Q: The target is a bacterial type II toxin-antitoxin system toxin of the RelE/ParE family: MKFIETKHLLGQIHSLNERFPKIDHDWQDFEETFSVQLGISLGEGVYKFRCKNSSIPTGKSGGFRIIVKVFENKVLPLMIYSKTDISNVSKVQIITALKKVLEEL

The starting binder is a nanobody, with both chains numbered sequentially: QVQLVESGGGLVQAGGSLRLSCAASGRTSSIRTMGWFRQAPGKERESVAAISVRVDYTHYADSVKGRFTISRDNSKNTVYLQMNSLKPEDTAVYYCAATRSSFSIYAERYKYWGQGTQVTVSS

Predicted starting complex, target first:
């Protein structure tokens, strides 16, 4: 599966890096171990994943969540966030993120 | 597989400017990020700046923000570091590096390294 890069997602990772300095490592590991079967389907080719947060103590709440759109052999990341910042993401937020990343393509 | 050649280092007085270049050759189509690192004597190598070669995204170390600018020319497979308002503490060997991995500021993520170019800033 080929990941599509966007400055929208890189900007989100950079914003989180201020609090979570190991996020670059966690994101790369997520990319390298990606399997659609590890995600929860949200419909329309959209999936939600848990991603470890190496910047917080083991067993603490606050892991990352990643929302992607999967199509053909490609993965389009839409969002990455800490669970402590956002408990749930609405369908409207996902559609808004999708529109933003599609503008870069 | 990928060769990186730095140029543009030298001796300059404090307050001066230098422009470093890094030409990439070989199997460059899979490179996602290029960056500049530096190492002063007795210190660990540190990130200076990084640039995505695919999207409009850059990162700078706090110590160089506002003074250094990283840029790229994809038609030449070349990355530049414009260094302005240079200080004696900027004295180091500057290394160009590249990775096939996602954007990162961490040296261990970079698999391809140039030989380095010396930058010396005199007071």
């Amino acid at each position: 599966m080929k990941f599509i890069e966007t400055k929208h997602l890189l900007g989100q990772i950079h914003s989180l890096n201020e609090r979570f300095p190991k996020i670059d490592h966690d994101w790369q590991d997520f990319e390298e171990t990606f399997s659609v079967q590890l995600g929860i389907s949200l419909g329309e080719g959209v999936y939600k994943f848990r991603c470890k947060n190496s910047s917080i103590p083991t067993g603490k709440s606050g892991g990352f969540r990643i929302i992607v759109k999967v199509f053909e052999n490609k993965v389009l990341p839409l969002m990455i966030y800490s669970k402590t910042d956002i408990s749930n993401v609405s369908k409207v937020q996902i559609i808004t993120a999708l529109k933003k990343v599609l503008e870069e393509l | 597989q990928v060769q990186l050649v730095e140029s543009g280092g030298g001796l300059v007085q404090a307050g001066g400017s230098l422009r470093l270049s890094c030409a990439a050759s070989g199997r460059t189509s899979s490179i996602r990020t290029m960056g500049w690192f530096r190492q002063a004597p007795g210190k660990e190598r540190e990130s200076v700046a990084a640039i995505s070669v695919r999207v409009d995204y850059t990162h700078y170390a706090d110590s160089v923000k506002g003074r250094f600018t990283i840029s790229r020319d994809n038609s030449k497979n070349t990355v530049y570091l414009q260094m302005n308002s240079l200080k004696p503490e900027d004295t180091a060997v500057y290394y160009c590096a590249a990775t096939r991995s996602s954007f990162s500021i961490y040296a261990e993520r970079y698999k391809y390294w140039g030989q380095g170019t010396q930058v010396t800033v005199s007071s």

A: All structures and binding effects here are computed predictions, not laboratory measurements.

Q: Would I105H, in the binder's CDR3, weaken or strengthen binding?

A: Strengthen it, most likely, so this mutant becomes the incumbent, the design to beat. Isoleucine grazes target D24, and histidine grazes both D24 and N17. A polar ring may suit those polar neighbours, but such faint contacts explain little.

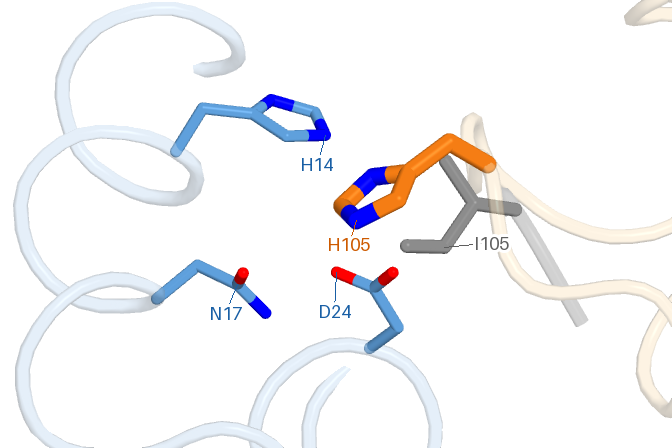
I105H near target H14, N17 and D24, with the old side chain gray, the new one orange and target residues blue. Dashes in these pictures mark polar contacts in a single prediction; the text counts only contacts that most of the models share.

Q: Can I make R109S, also in CDR3, without losing binding?

A: Yes, binding should improve, and the mutation stays. Arginine rests against target Q28, whereas serine hydrogen-bonds to target D24, as binder S101 now does too. The smaller residue may let the loop settle against D24, outweighing lost bonds to target K7 and Q28.

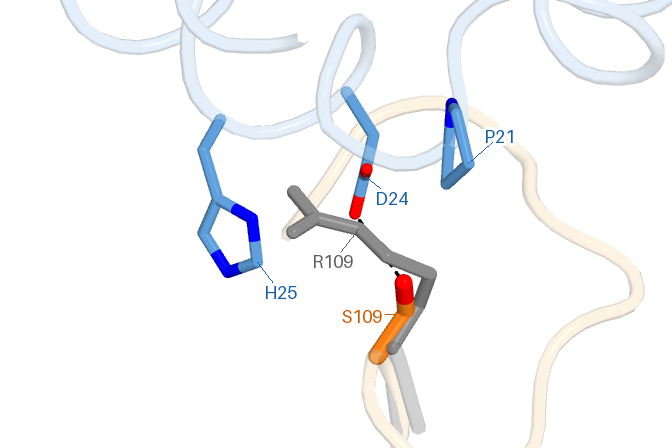
R109S near target P21, D24 and H25, with the old binder laid onto the new pose.

Q: Is the S101R mutant going to bind worse?

A: No, it is predicted to bind better and becomes the incumbent. This CDR3 serine contacts only target D24. Arginine forms a salt bridge there, lies against H25 and hydrogen-bonds to Q28, so both its charge and its reach probably help.

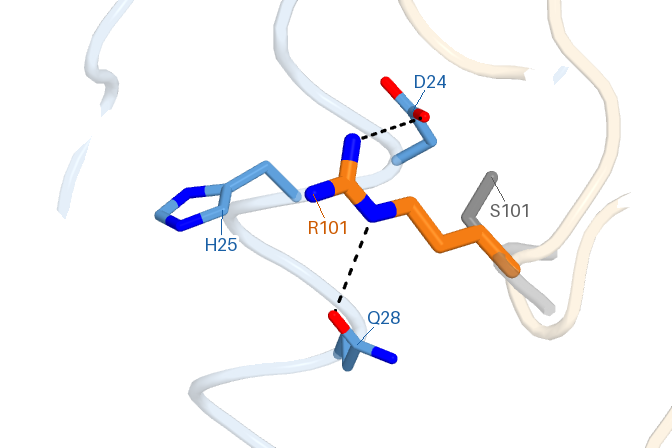
S101R with target D24, H25 and Q28.

Q: What does Y106R, in CDR3, do to target engagement?

A: Probably little, so the incumbent stands. Tyrosine leans on target N17 and P21. Arginine keeps the P21 contact and hydrogen-bonds to N17 and the E18 backbone, but binder H105 loses contacts with target H14 and N17, perhaps cancelling the gain.

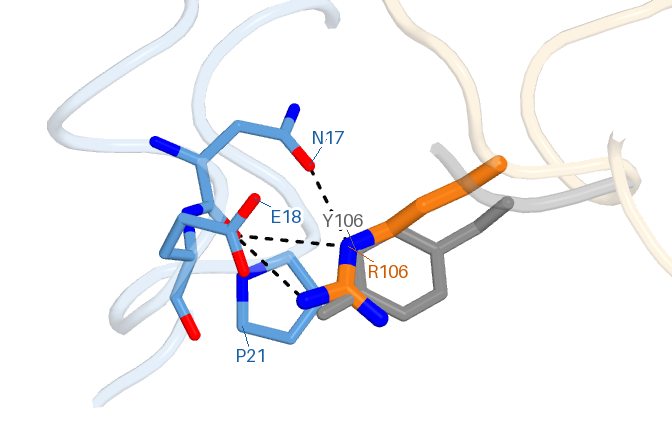
Y106R with target N17, E18 and P21.

Q: Is R32Q in CDR1, together with S109L, predicted to bind more weakly or more strongly?

A: Far more weakly, most likely. The incumbent's R32 forms salt bridges with target E5 and E31, and its S109 bonds to target D24. Glutamine lacks the charge and leucine the hydroxyl, but the mutant cannot be placed reliably, and the blame cannot be divided.

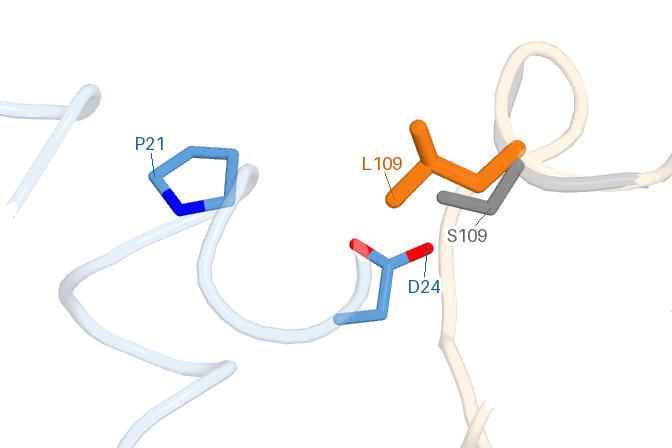
S109L near target P21 and D24, with the mutant laid onto the earlier design's pose.

Q: Can I make H105V without losing binding?

A: Yes, binding should hold steady, though histidine stays. In the incumbent, it now touches target H14, N17 and E18, hydrogen-bonding to H14. Valine keeps only a bond from its backbone to N17. New contacts from binder S104 and Y106 may compensate.

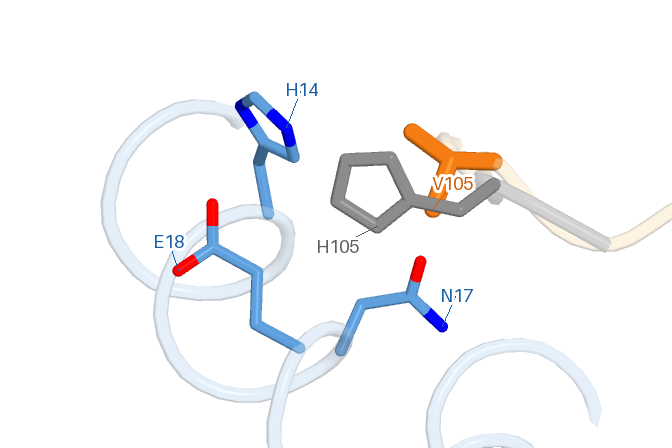
H105V with target H14, N17 and E18.

Q: Is S102A, in CDR3, going to bind worse?

A: No, about equally in the prediction, and serine stays. Both residues sit against target I13, so the hydroxyl seems dispensable.

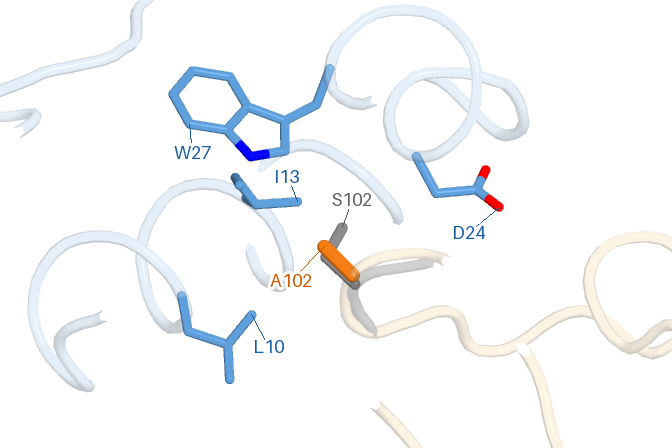
S102A with target L10, I13, D24 and W27.

Q: What should I expect from R32H with H105S?

A: Probably weaker engagement. Serine keeps the hydrogen bonds to target H14 and N17 but loses the ring's packing. Histidine at 32 replaces two salt bridges with a hydrogen bond to target E5. Since position 105 tolerates valine, lost charge is the likelier cause, though neither mutation is isolated.

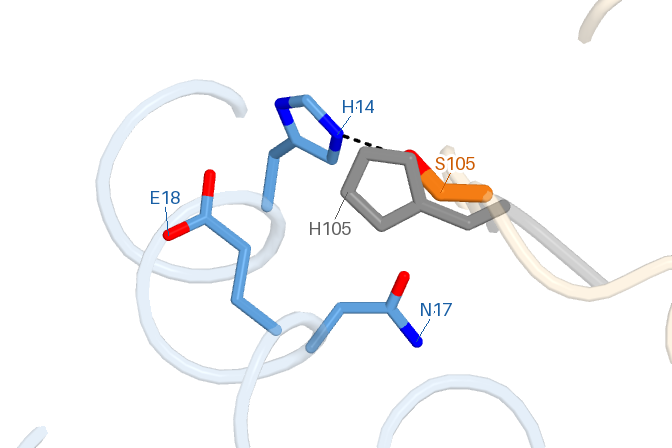
H105S with target H14, N17 and E18.

Q: Would R32N alone weaken or strengthen binding?

A: Weaken it greatly, most likely. Asparagine hydrogen-bonds to target E5 but makes neither salt bridge. The pose shifts, and R54 and V55 in the binder's CDR2 lose E5 too. Arginine apparently anchors this whole edge.

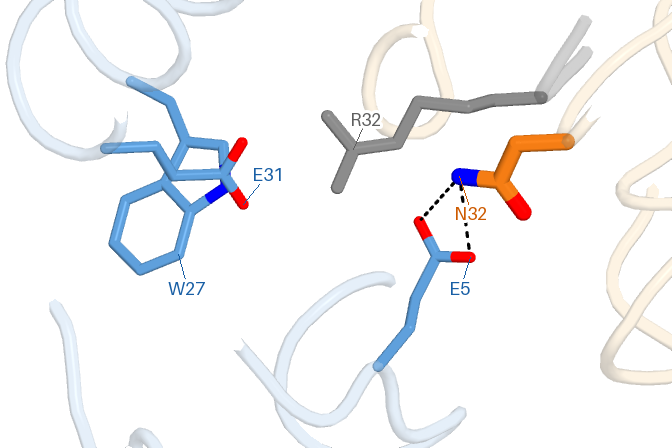
R32N with target E5, W27 and E31.

Q: Can I make D56S, in CDR2, without losing binding?

A: Yes, binding should be about the same, and the incumbent stands. The aspartate's starting salt bridge to target K7 has already gone, and either residue only brushes that lysine.

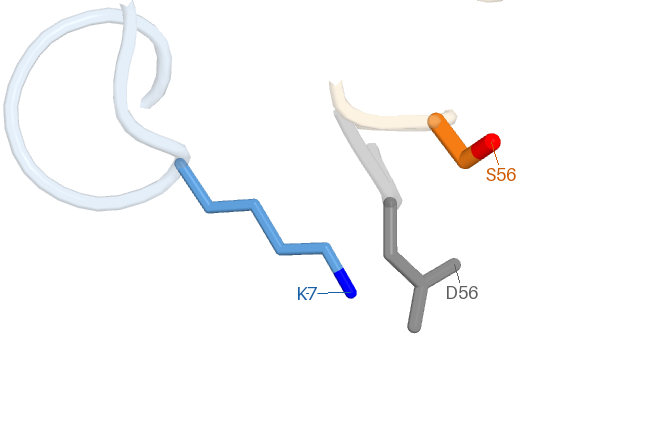
D56S with target K7.

Q: Is S52Y, also in CDR2, going to bind worse?

A: Yes, it is predicted to be far worse. Serine hardly reaches target L10, while tyrosine presses on L10 and H14 and hydrogen-bonds to H14. However, binder V55 loses target T6 and K7, suggesting that the bulky ring pushes its own loop out of place.

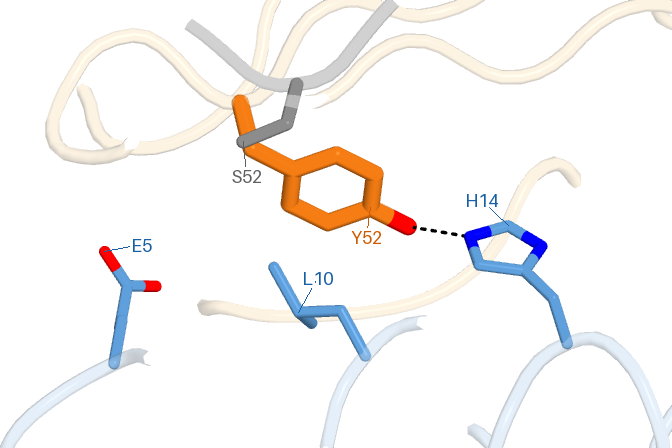
S52Y with target E5, L10 and H14.

Q: How would S104G, in CDR3, affect engagement?

A: Probably by weakening it sharply. Serine skims target N17, P21 and D24, and glycine only D24. Binder F103 gains contacts, but binder R101 loses its salt bridge and CDR2 loses some grip. Glycine's flexibility may let the loop rearrange.

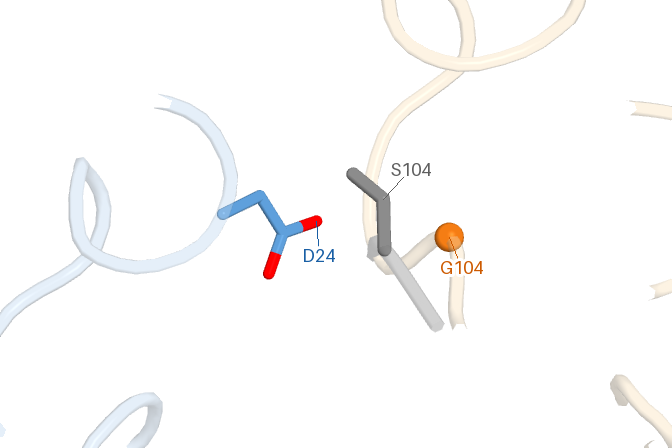
S104G near target D24, with the old binder laid onto the new pose.

Q: Would S52I with R101Q be weaker or stronger?

A: Much weaker, most likely. Isoleucine fits against target L10, while glutamine gives up target D24 and H25 and merely rests on Q28. Binder R54 also loses target E5. Crowding at 52 and lost charge at 101 could both contribute.

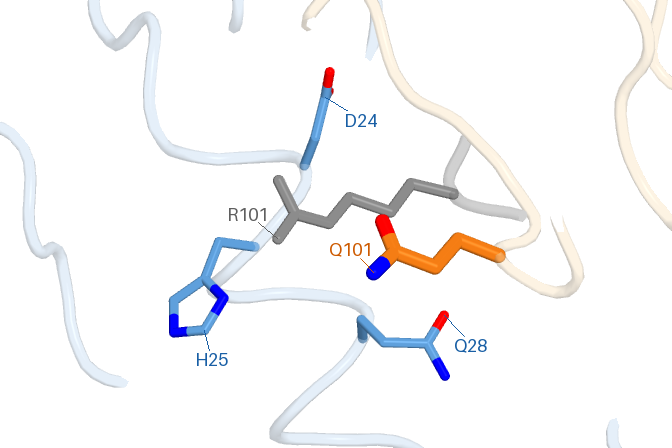
R101Q with target D24, H25 and Q28.

Q: Can I make S102H without losing binding?

A: No, binding likely drops. Histidine extends beyond target I13 to E5, L10 and W27, hydrogen-bonding to W27, but binder F103 loses L10. With alanine tolerated, this spot seems to suit small residues.

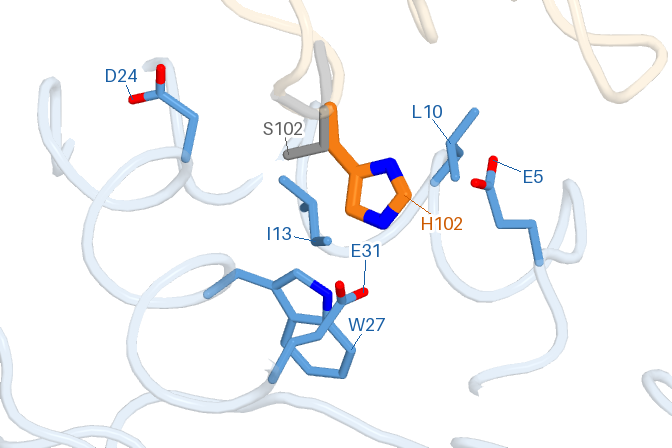
S102H with target E5, L10, I13, D24, W27 and E31.

Q: Is F103W with Y106R, both in CDR3, going to bind worse?

A: No, better by prediction, and both mutations enter the incumbent. Tryptophan keeps phenylalanine's packing on target L10 and H14 and adds a hydrogen bond to H14, while binder Y57 and H105 lose theirs. Arginine bonds to target N17 and still rests on P21. Y106R alone makes little difference, so tryptophan probably drives the gain, alone or in partnership.

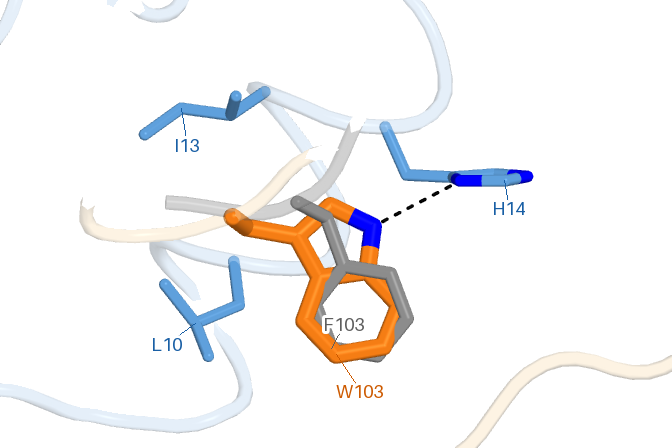
F103W with target L10, I13 and H14.

Q: What do you predict for R100Y with R106G, both in CDR3?

A: Probably far weaker engagement. Tyrosine firms up a faint contact with target Q28, but glycine abandons target N17 and P21, and binder W103 loses its hydrogen bond. Stripping side chain 106 is a plausible cause, though the tyrosine may share the blame.

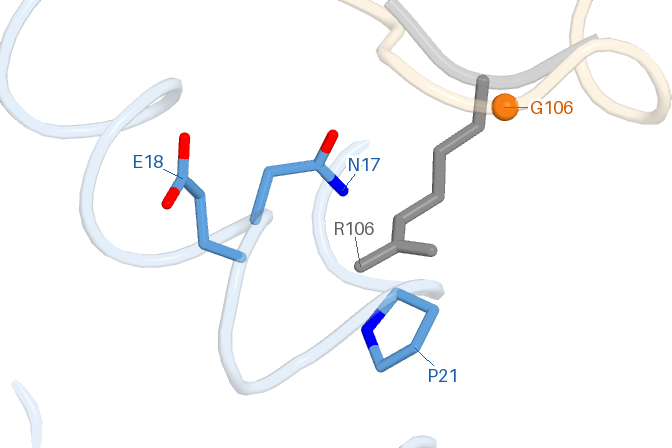
R106G with target N17, E18 and P21.

Q: Is S109N expected to bind more weakly or more strongly?

A: More weakly, most likely. Asparagine touches target D24 but trades serine's hydrogen bond there for one to the P21 backbone, and binder R106 loses a bond to target N17. Serine's short reach seems the better match.

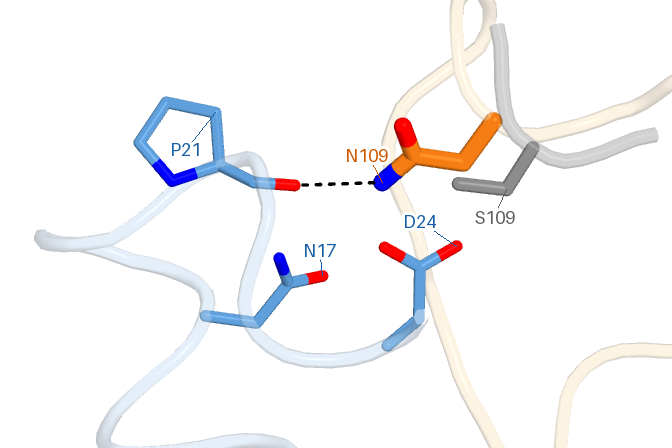
S109N with target N17, P21 and D24.

Q: Can I combine D56Y and R101F without losing binding?

A: No, binding likely falls. Tyrosine, like aspartate, only grazes target K7. Phenylalanine covers target D24, H25 and Q28 as arginine does, but without the salt bridge or hydrogen bond, and binder W103 loses contacts. The missing charge is the likelier cause, though it is not tested alone.

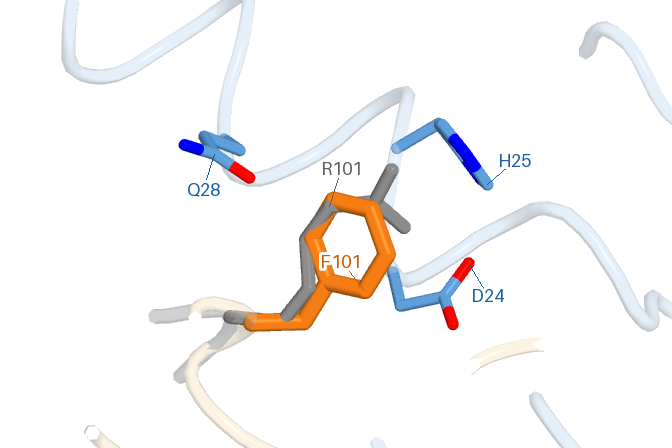
R101F with target D24, H25 and Q28.

Q: Is R32Y going to bind worse?

A: Yes, far worse in the prediction. Tyrosine scarcely reaches target E5 and forms neither salt bridge, so bulk seems no substitute for charge.

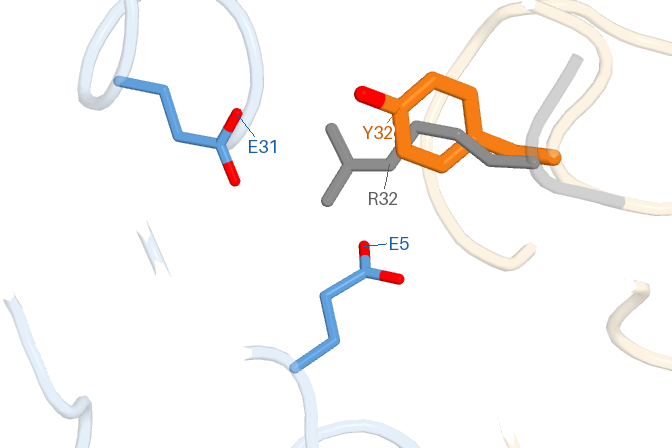
R32Y with target E5 and E31.

Q: Which design comes out best overall?

A: The one carrying S101R, F103W, I105H, Y106R and R109S, predicted to bind far better than the start, with a confidently modelled interface: QVQLVESGGGLVQAGGSLRLSCAASGRTSSIRTMGWFRQAPGKERESVAAISVRVDYTHYADSVKGRFTISRDNSKNTVYLQMNSLKPEDTAVYYCAATRRSWSHRAESYKYWGQGTQVTVSS

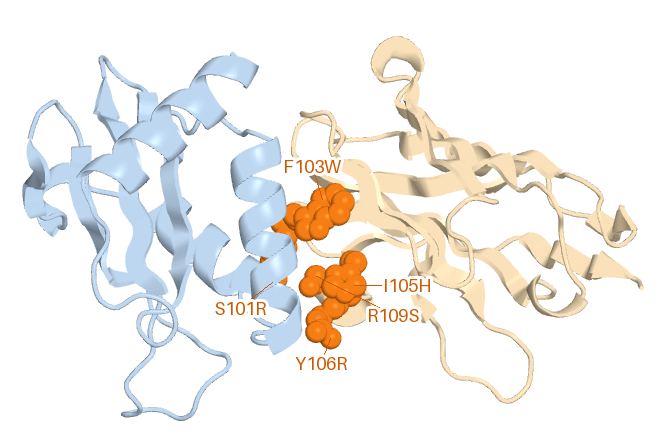
The final complex, with the target pale blue, the binder pale orange and side chains that differ from the start as orange spheres.

Q: What does this target want from a binder?

A: The predictions favor positive charge at two acidic patches: binder R32 against target E5 and E31, supported by binder R54, and binder R101 against target D24. Between them, they favor aromatic and hydrophobic packing on the target helix bearing L10 and H14, supplied by binder V55, Y57, H59 and W103.

They also favor a short hydrogen-bond donor at binder position 109, facing target D24, and a large side chain at 106, against target N17 and P21. Position 105 accepts histidine or valine, and 56 accepts aspartate or serine.

They disfavor replacing R32 or R101, enlarging 52 or 102, and putting glycine at 104 or 106, though the evidence against replacing R101 or using glycine at 106 comes from double mutants. Extra contacts at one position often fail to help when neighbouring residues lose theirs.